# Mutations in a minibinder against a Halobaculum DUF6884 protein

The target is a DUF6884 domain-containing protein from Halobaculum.

Target sequence: METFGLVQAGACPFRGRGKAVDRYATAFFTKKAELAELVSDEWVVLAEGQGVVDPDEEVEGVDREFTELEPAAQARWSMEAVADVASRVRKHEYERVVVFADRPMRDALKERGGLLSRMTAAGAETIEPLAGIGGQEQQERWLDEQLSIRRDAADPSAEDLDSGLDELSSG

Starting minibinder sequence: SPSFEELDYELTAEDYDELKEVQQKLLDAFEDDEEAQDLVDKISANPKVAKKVLAVARENPNASPEETEKLLKKVQKEYEEKYEQ

Here is the predicted structure of the unmutated complex.
Amino acid sequence: METFGLVQAGACPFRGRGKAVDRYATAFFTKKAELAELVSDEWVVLAEGQGVVDPDEEVEGVDREFTELEPAAQARWSMEAVADVASRVRKHEYERVVVFADRPMRDALKERGGLLSRMTAAGAETIEPLAGIGGQEQQERWLDEQLSIRRDAADPSAEDLDSGLDELSSG
Amino acid sequence: SPSFEELDYELTAEDYDELKEVQQKLLDAFEDDEEAQDLVDKISANPKVAKKVLAVARENPNASPEETEKLLKKVQKEYEEKYEQ
């Protein structure tokens, strides 16, 4: 199943430019990005100050939380991000979008950006693997377990990948 | 209707909600239409276009989905001619 991953950026306290995958690399982000790499055909970073960013794209980073943005800024960001995602989903014909983001960002993408409606219109289903898993510590343990299972798989088939994503979407 | 330069104010969260509803009505009327989806994406990606689209939609509250699409395509085309030459 053609799958597109969306991964919320980690906090970036350092100044300077670097690749998004390196600049946002908190331990939590790294686990989400690694799982996204294993389960997706392509993935991007959702960066509060930058928008939708390719993992190898040069960024300066943003040292603030999404919830610190004013409501209008959250709405603007969400609308622009969903438009970029929708365009990519249509262009590459992804059948599934997997979202690794916290609840405030997921809610904004859905309520402000129209994520679910836009993905359905593009022919893709949306999966939110971290929804319904307690706090960050519990989510990190769940990510560690998922990474361990998939790294130990000798020959992951398309069905095994789809099964894993179905289990991820339980909410 | 206002020019792009006259729309130099920031939209409120409520303005963005209204814009989303305008776009959703267009998408609902033109199911599986890639041109309508592309138009909505271009509008959403560009704050200047988004502001003008909202102004035009407010000036035409009774426009049909077909008339709305034509108006919004015109806004996008005017933007491209002015800023992307």

All structures and binding outcomes described here are computed predictions, not measurements.

## Q37V

Q37V, in the binder's second helix, is predicted to destabilize the complex greatly. Q37 lies against target R90 and A121 and hydrogen-bonds to the backbone of A121. Valine is shorter and has no amide to make that bond, which may be why the mutant cannot be placed reliably on the target. The starting sequence remains the working design.

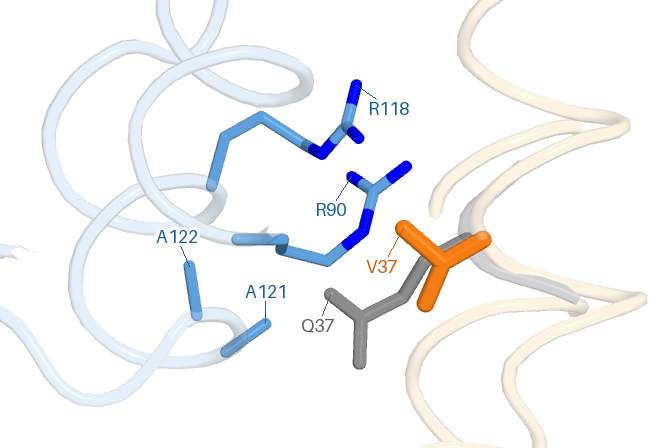
Q37V laid onto the earlier design's pose, with the old side chain gray, the new one orange, and target R90, R118, A121 and A122 blue. Throughout, dashed lines are the polar contacts of just the one model drawn; a bond that most other predictions lack is treated as absent in the text.

## S44F

S44F, also in helix 2, is far inferior by the score. The small serine sits against target M79, whereas the phenylalanine mutant has no dependable binding geometry. Aromatic rings often pair well with methionine, but this site probably lacks room for one.

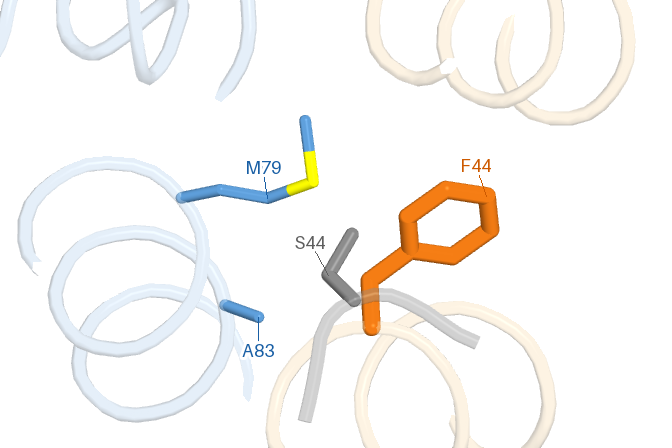
S44F beside target M79 and A83.

## D41L

A large destabilization is predicted for D41L. From helix 2, D41 forms salt bridges with target R90 and R118. Leucine offers these arginines no countercharge, a likely reason that the mutant's position on the target becomes uncertain.

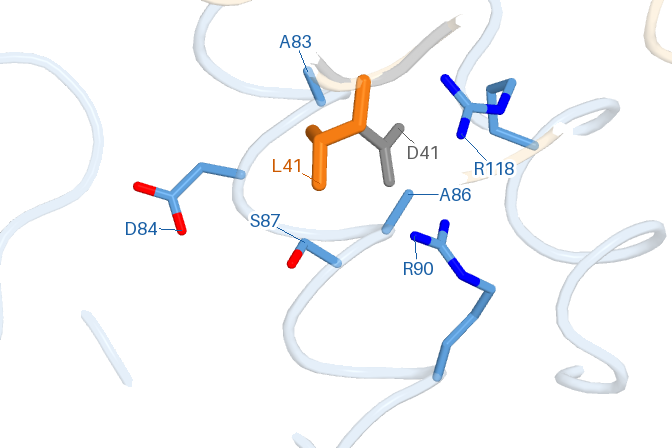
D41L overlaid on the earlier design's pose, with target residues including A83, R90 and R118.

## Q37Y

By the score, Q37Y is far inferior to the working design. Glutamine's contacts with target R90 and A121 give way to an ill-defined complex. Tyrosine can donate a hydrogen bond, but its hydroxyl sits at the end of a rigid ring and probably cannot meet the A121 backbone as the amide does.

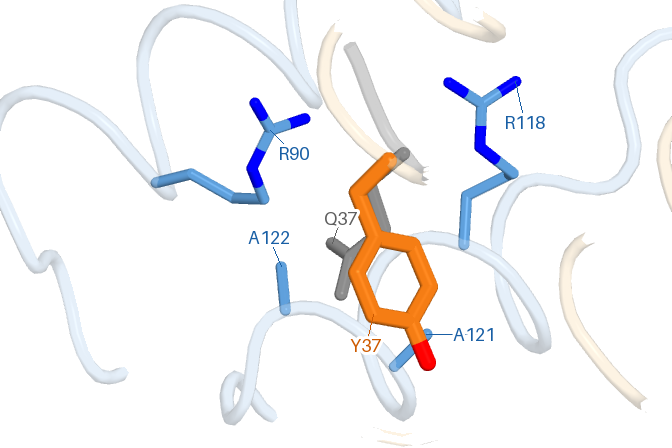
Q37Y with target R90, R118, A121 and A122.

## Q24H

The helix 1 mutation Q24H is predicted to destabilize the complex. Q24 hydrogen-bonds to target S117, and no trustworthy arrangement emerges with histidine. Although also polar, histidine holds its donor and acceptor in a ring, perhaps at an unsuitable distance or angle.

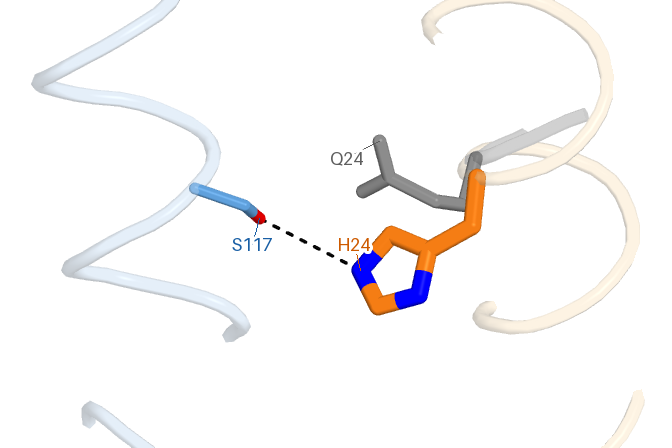
Q24H next to target S117.

## L19F

L19F gives a mutant that is far inferior by the score. L19, in helix 1, rests against target M79, while the contacts of F19 cannot be assigned with confidence. Both side chains are hydrophobic, so the trouble is more likely size or shape.

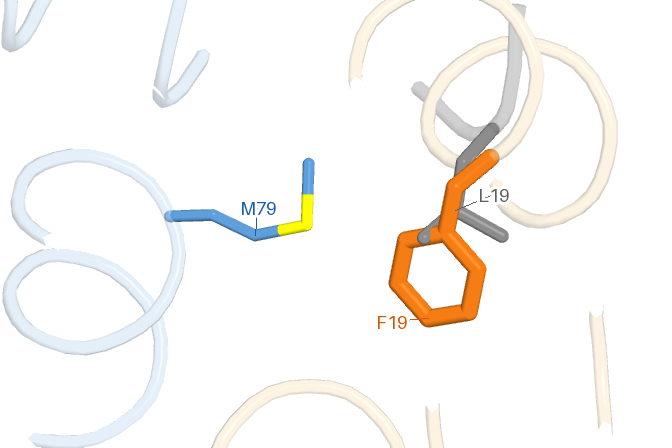
L19F beside target M79.

## T12F

T12F, in the loop before helix 1, is predicted to destabilize the complex. T12 only grazes target A72, and the mutant's binding mode is unresolved. So marginal a contact does not explain the result.

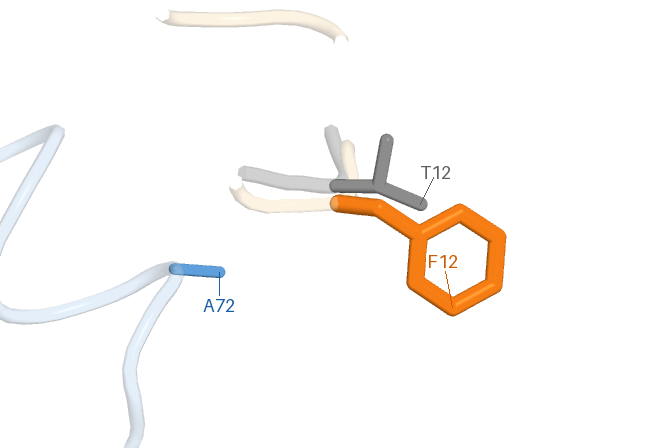
T12F near target A72.

## L27R

With L27R, in helix 1, the predicted destabilization is large. L27 just brushes target R118, and the arginine mutant finds no convincing placement. A plausible cause is the exchange of a nonpolar side chain for a positive one beside a positive target residue.

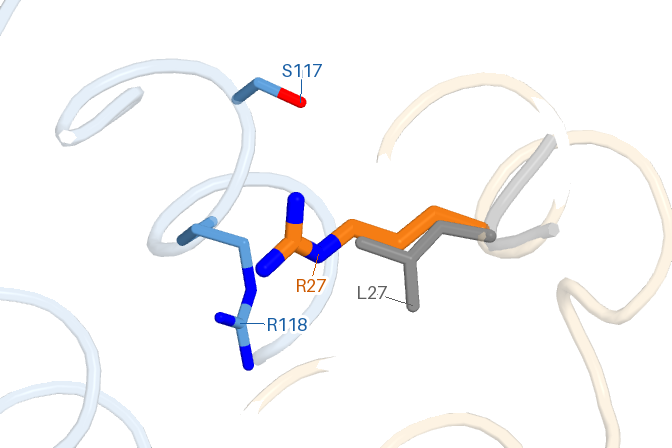
L27R superimposed on the earlier design's pose, with target S117 and R118.

## Q37T

Q37T is inferior by the score, so the working design is still the starting sequence. Threonine is polar but probably too short to reproduce glutamine's contacts with target R90 and A121, and the modelled complex is unreliable. Like valine, it also branches at the β-carbon, which helices tend to disfavor.

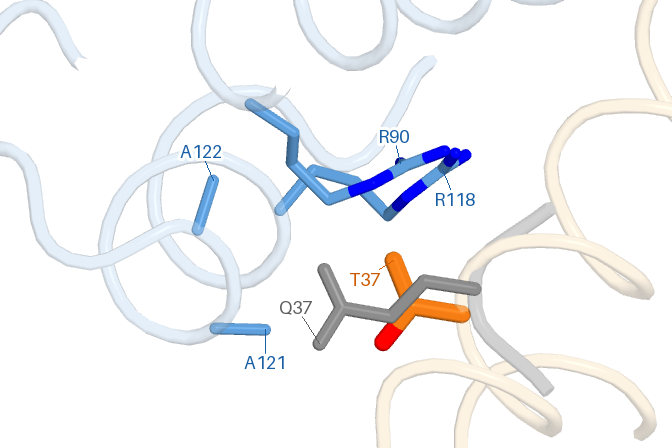
Q37T with target R90, R118, A121 and A122.

## P47E

P47E, in helix 3, is predicted to stabilize the complex greatly. Proline makes only glancing contact with target R76 and E80, whereas glutamate forms a salt bridge with R76. This charge pair is the likeliest source of the gain, though removing proline may also relax the local backbone. The working design now carries E47.

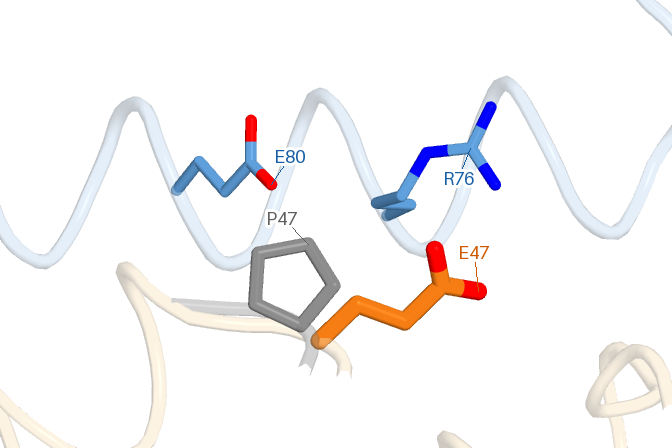
P47E beside target R76 and E80.

## E21R

E21R, in helix 1, leaves the score essentially unchanged. Neither glutamate nor arginine keeps a steady contact with the target here, which fits the indifference to charge reversal. The working design retains E21.

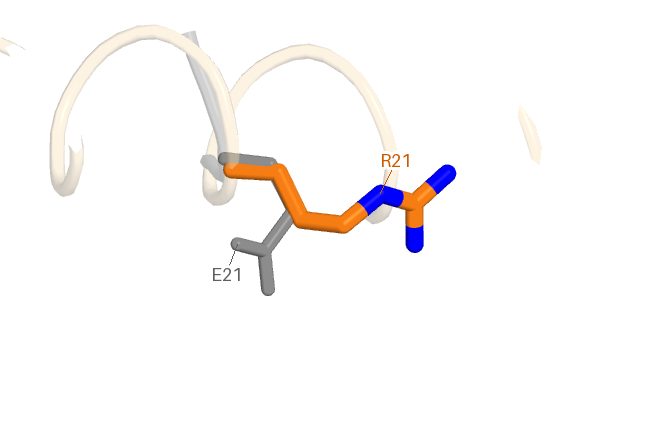
E21R, with no target residue close enough to be drawn.

## Q37T in the P47E background

Made alongside E47, Q37T is far inferior by the score. Q37 again touches target R90 and bonds to the backbone of A121, and threonine again leaves the binder without a well-defined placement. The salt bridge from helix 3 apparently cannot compensate.

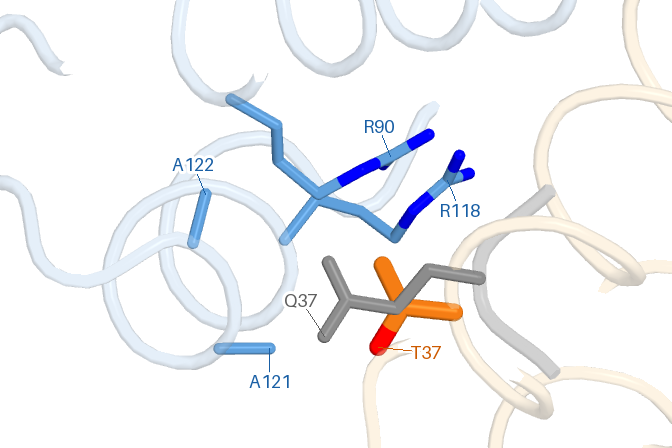
Q37T in the P47E background, with target R90, R118, A121 and A122.

## Q37M

Q37M is predicted to destabilize the complex and is not kept. Long and flexible like glutamine, methionine preserves the packing against target R90 and A121, but the backbone hydrogen bond disappears. Binder D41 also loses its contact with target A83. Similar shape thus seems to supply only part of what glutamine contributes.

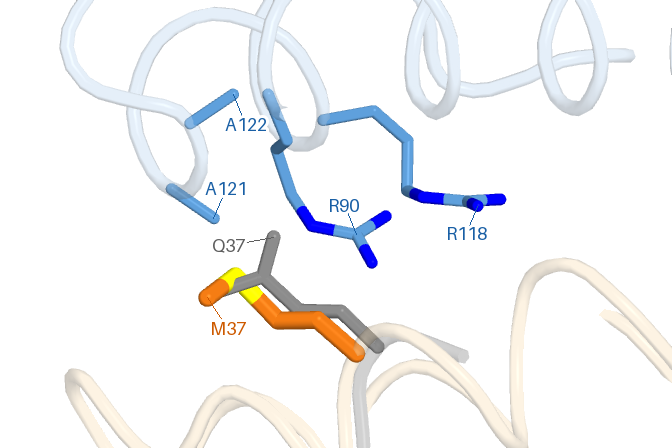
Q37M among target R90, R118, A121 and A122.

## E31P

E31P, in the loop between helices 1 and 2, is superior by the score and joins the working design. Neither residue has a lasting contact with the target, so the interface offers no direct explanation. Proline restricts the backbone and may help hold the two helices in position.

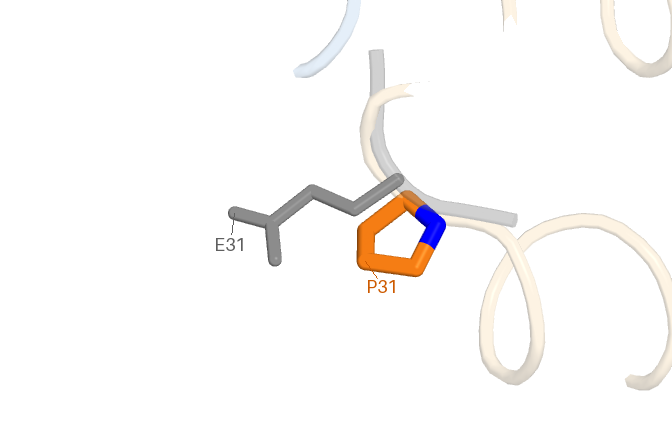
E31P, with no target residue near enough to show.

## L27Q

L27Q is predicted to destabilize the complex severely. In the working design L27 now lies against target R118, and glutamine does so too. However, binder Q37 loses its packing with target R90, and binder D38 its salt bridge to the same arginine. Together with L27R, this suggests that a nonpolar residue at position 27 helps seat the neighboring helix, and leucine stays.

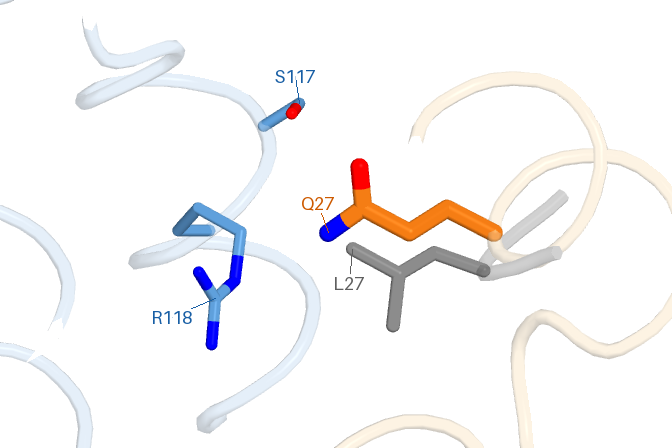
L27Q beside target S117 and R118.

## A50L

The helix 3 mutation A50L is predicted to stabilize the complex. Alanine has no steady target contact, but leucine reaches target M79, plausibly burying more of its hydrophobic surface. The interface also adjusts elsewhere: binder E21 gains a salt bridge with target R112, while binder L19 loses contact with M79. L50 is carried forward with P31 and E47.

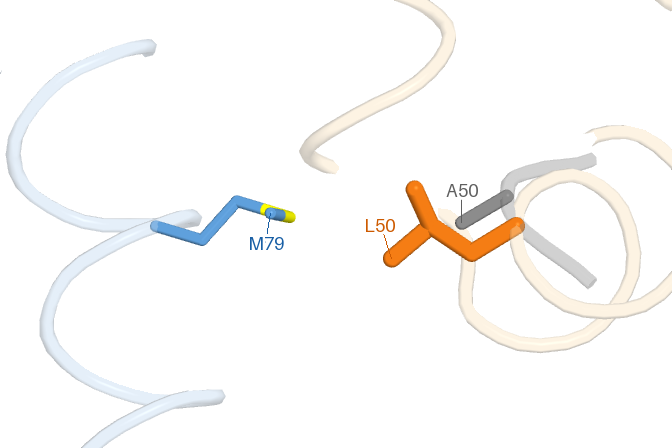
A50L next to target M79.

## Q23G

Q23G, in helix 1, is inferior by the score and is dropped. Q23 only skims target M79, and glycine makes no lasting contact. Although binder Q37 gains packing against target A121, binder K20 loses its hydrogen bond to S78, salt bridge with E111 and contact with R112 on the target. Glycine tends to loosen helices and may unsettle K20, a turn away.

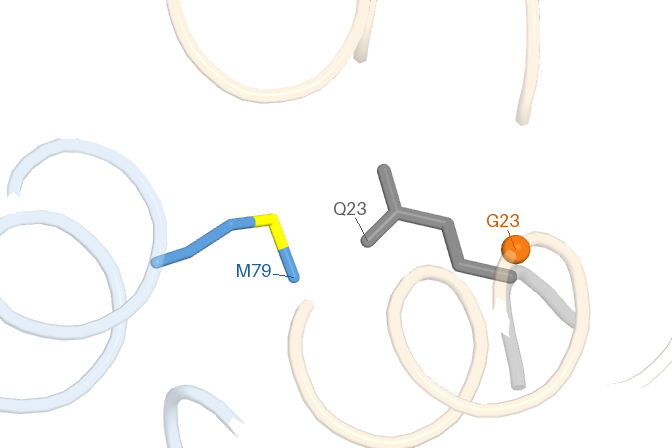
Q23G near target M79.

## E21L

E21L is predicted to leave the stability of the complex about the same. The salt bridge to target R112 is replaced by leucine packing against that residue. Either the two interactions are comparable or neither matters much, and the working design keeps E21.

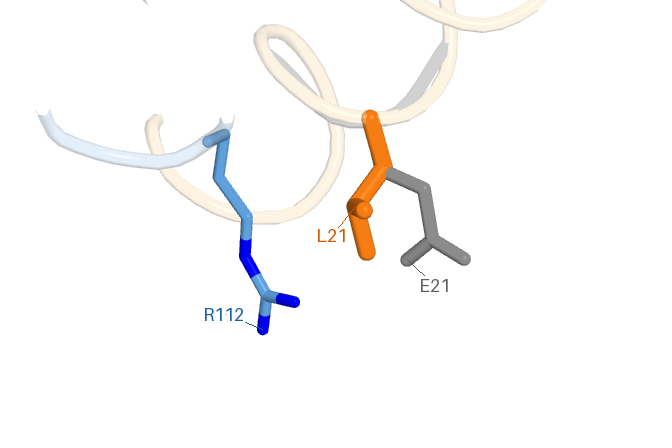
E21L beside target R112.

## The final design and what the target wants

The best design of the series carries E31P, P47E and A50L. It is far superior to the start by the score, and its interface is predicted with confidence.

Final sequence: SPSFEELDYELTAEDYDELKEVQQKLLDAFPDDEEAQDLVDKISANEKVLKKVLAVARENPNASPEETEKLLKKVQKEYEEKYEQ

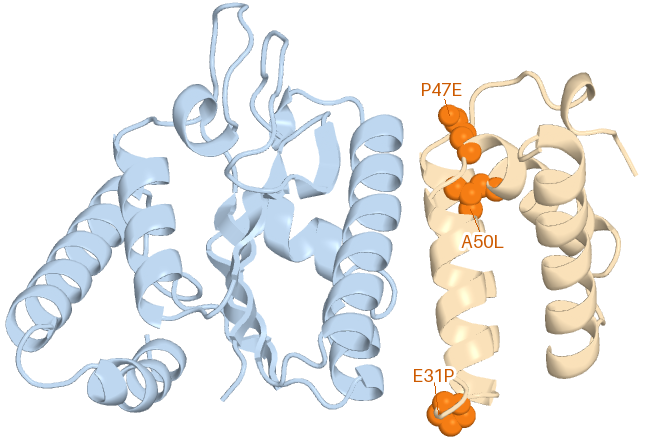
The whole final complex, with the target pale blue, the binder pale orange, and the changed side chains P31, E47 and L50 as orange spheres.

The predictions favor acidic side chains facing the target's arginines. Binder D41 pairs with target R90 and R118, and binder E47 with target R76. Binder D17 and E21 both pair with target R112, although D17 is untested and leucine serves about as well at position 21.

They also favor closely fitted packing around target M79, supplied by binder Y16, K20, S44 and L50. Leucine is preferred to alanine at binder position 50 and to glutamine or arginine at 27, beside target R118. Glutamine is the best residue tried at binder position 24, where it bonds to target S117, and at 37, where it meets target R90, although the bond to A121 is not among the final contacts. Away from the interface, proline is favored at loop position 31.

The binder changes that the predictions disfavor are phenylalanine at 12, 19 or 44, loss of the acid at 41, a polar or charged residue at 27, and glycine at 23. At position 37, β-branched, aromatic and methionine side chains all fall short of glutamine.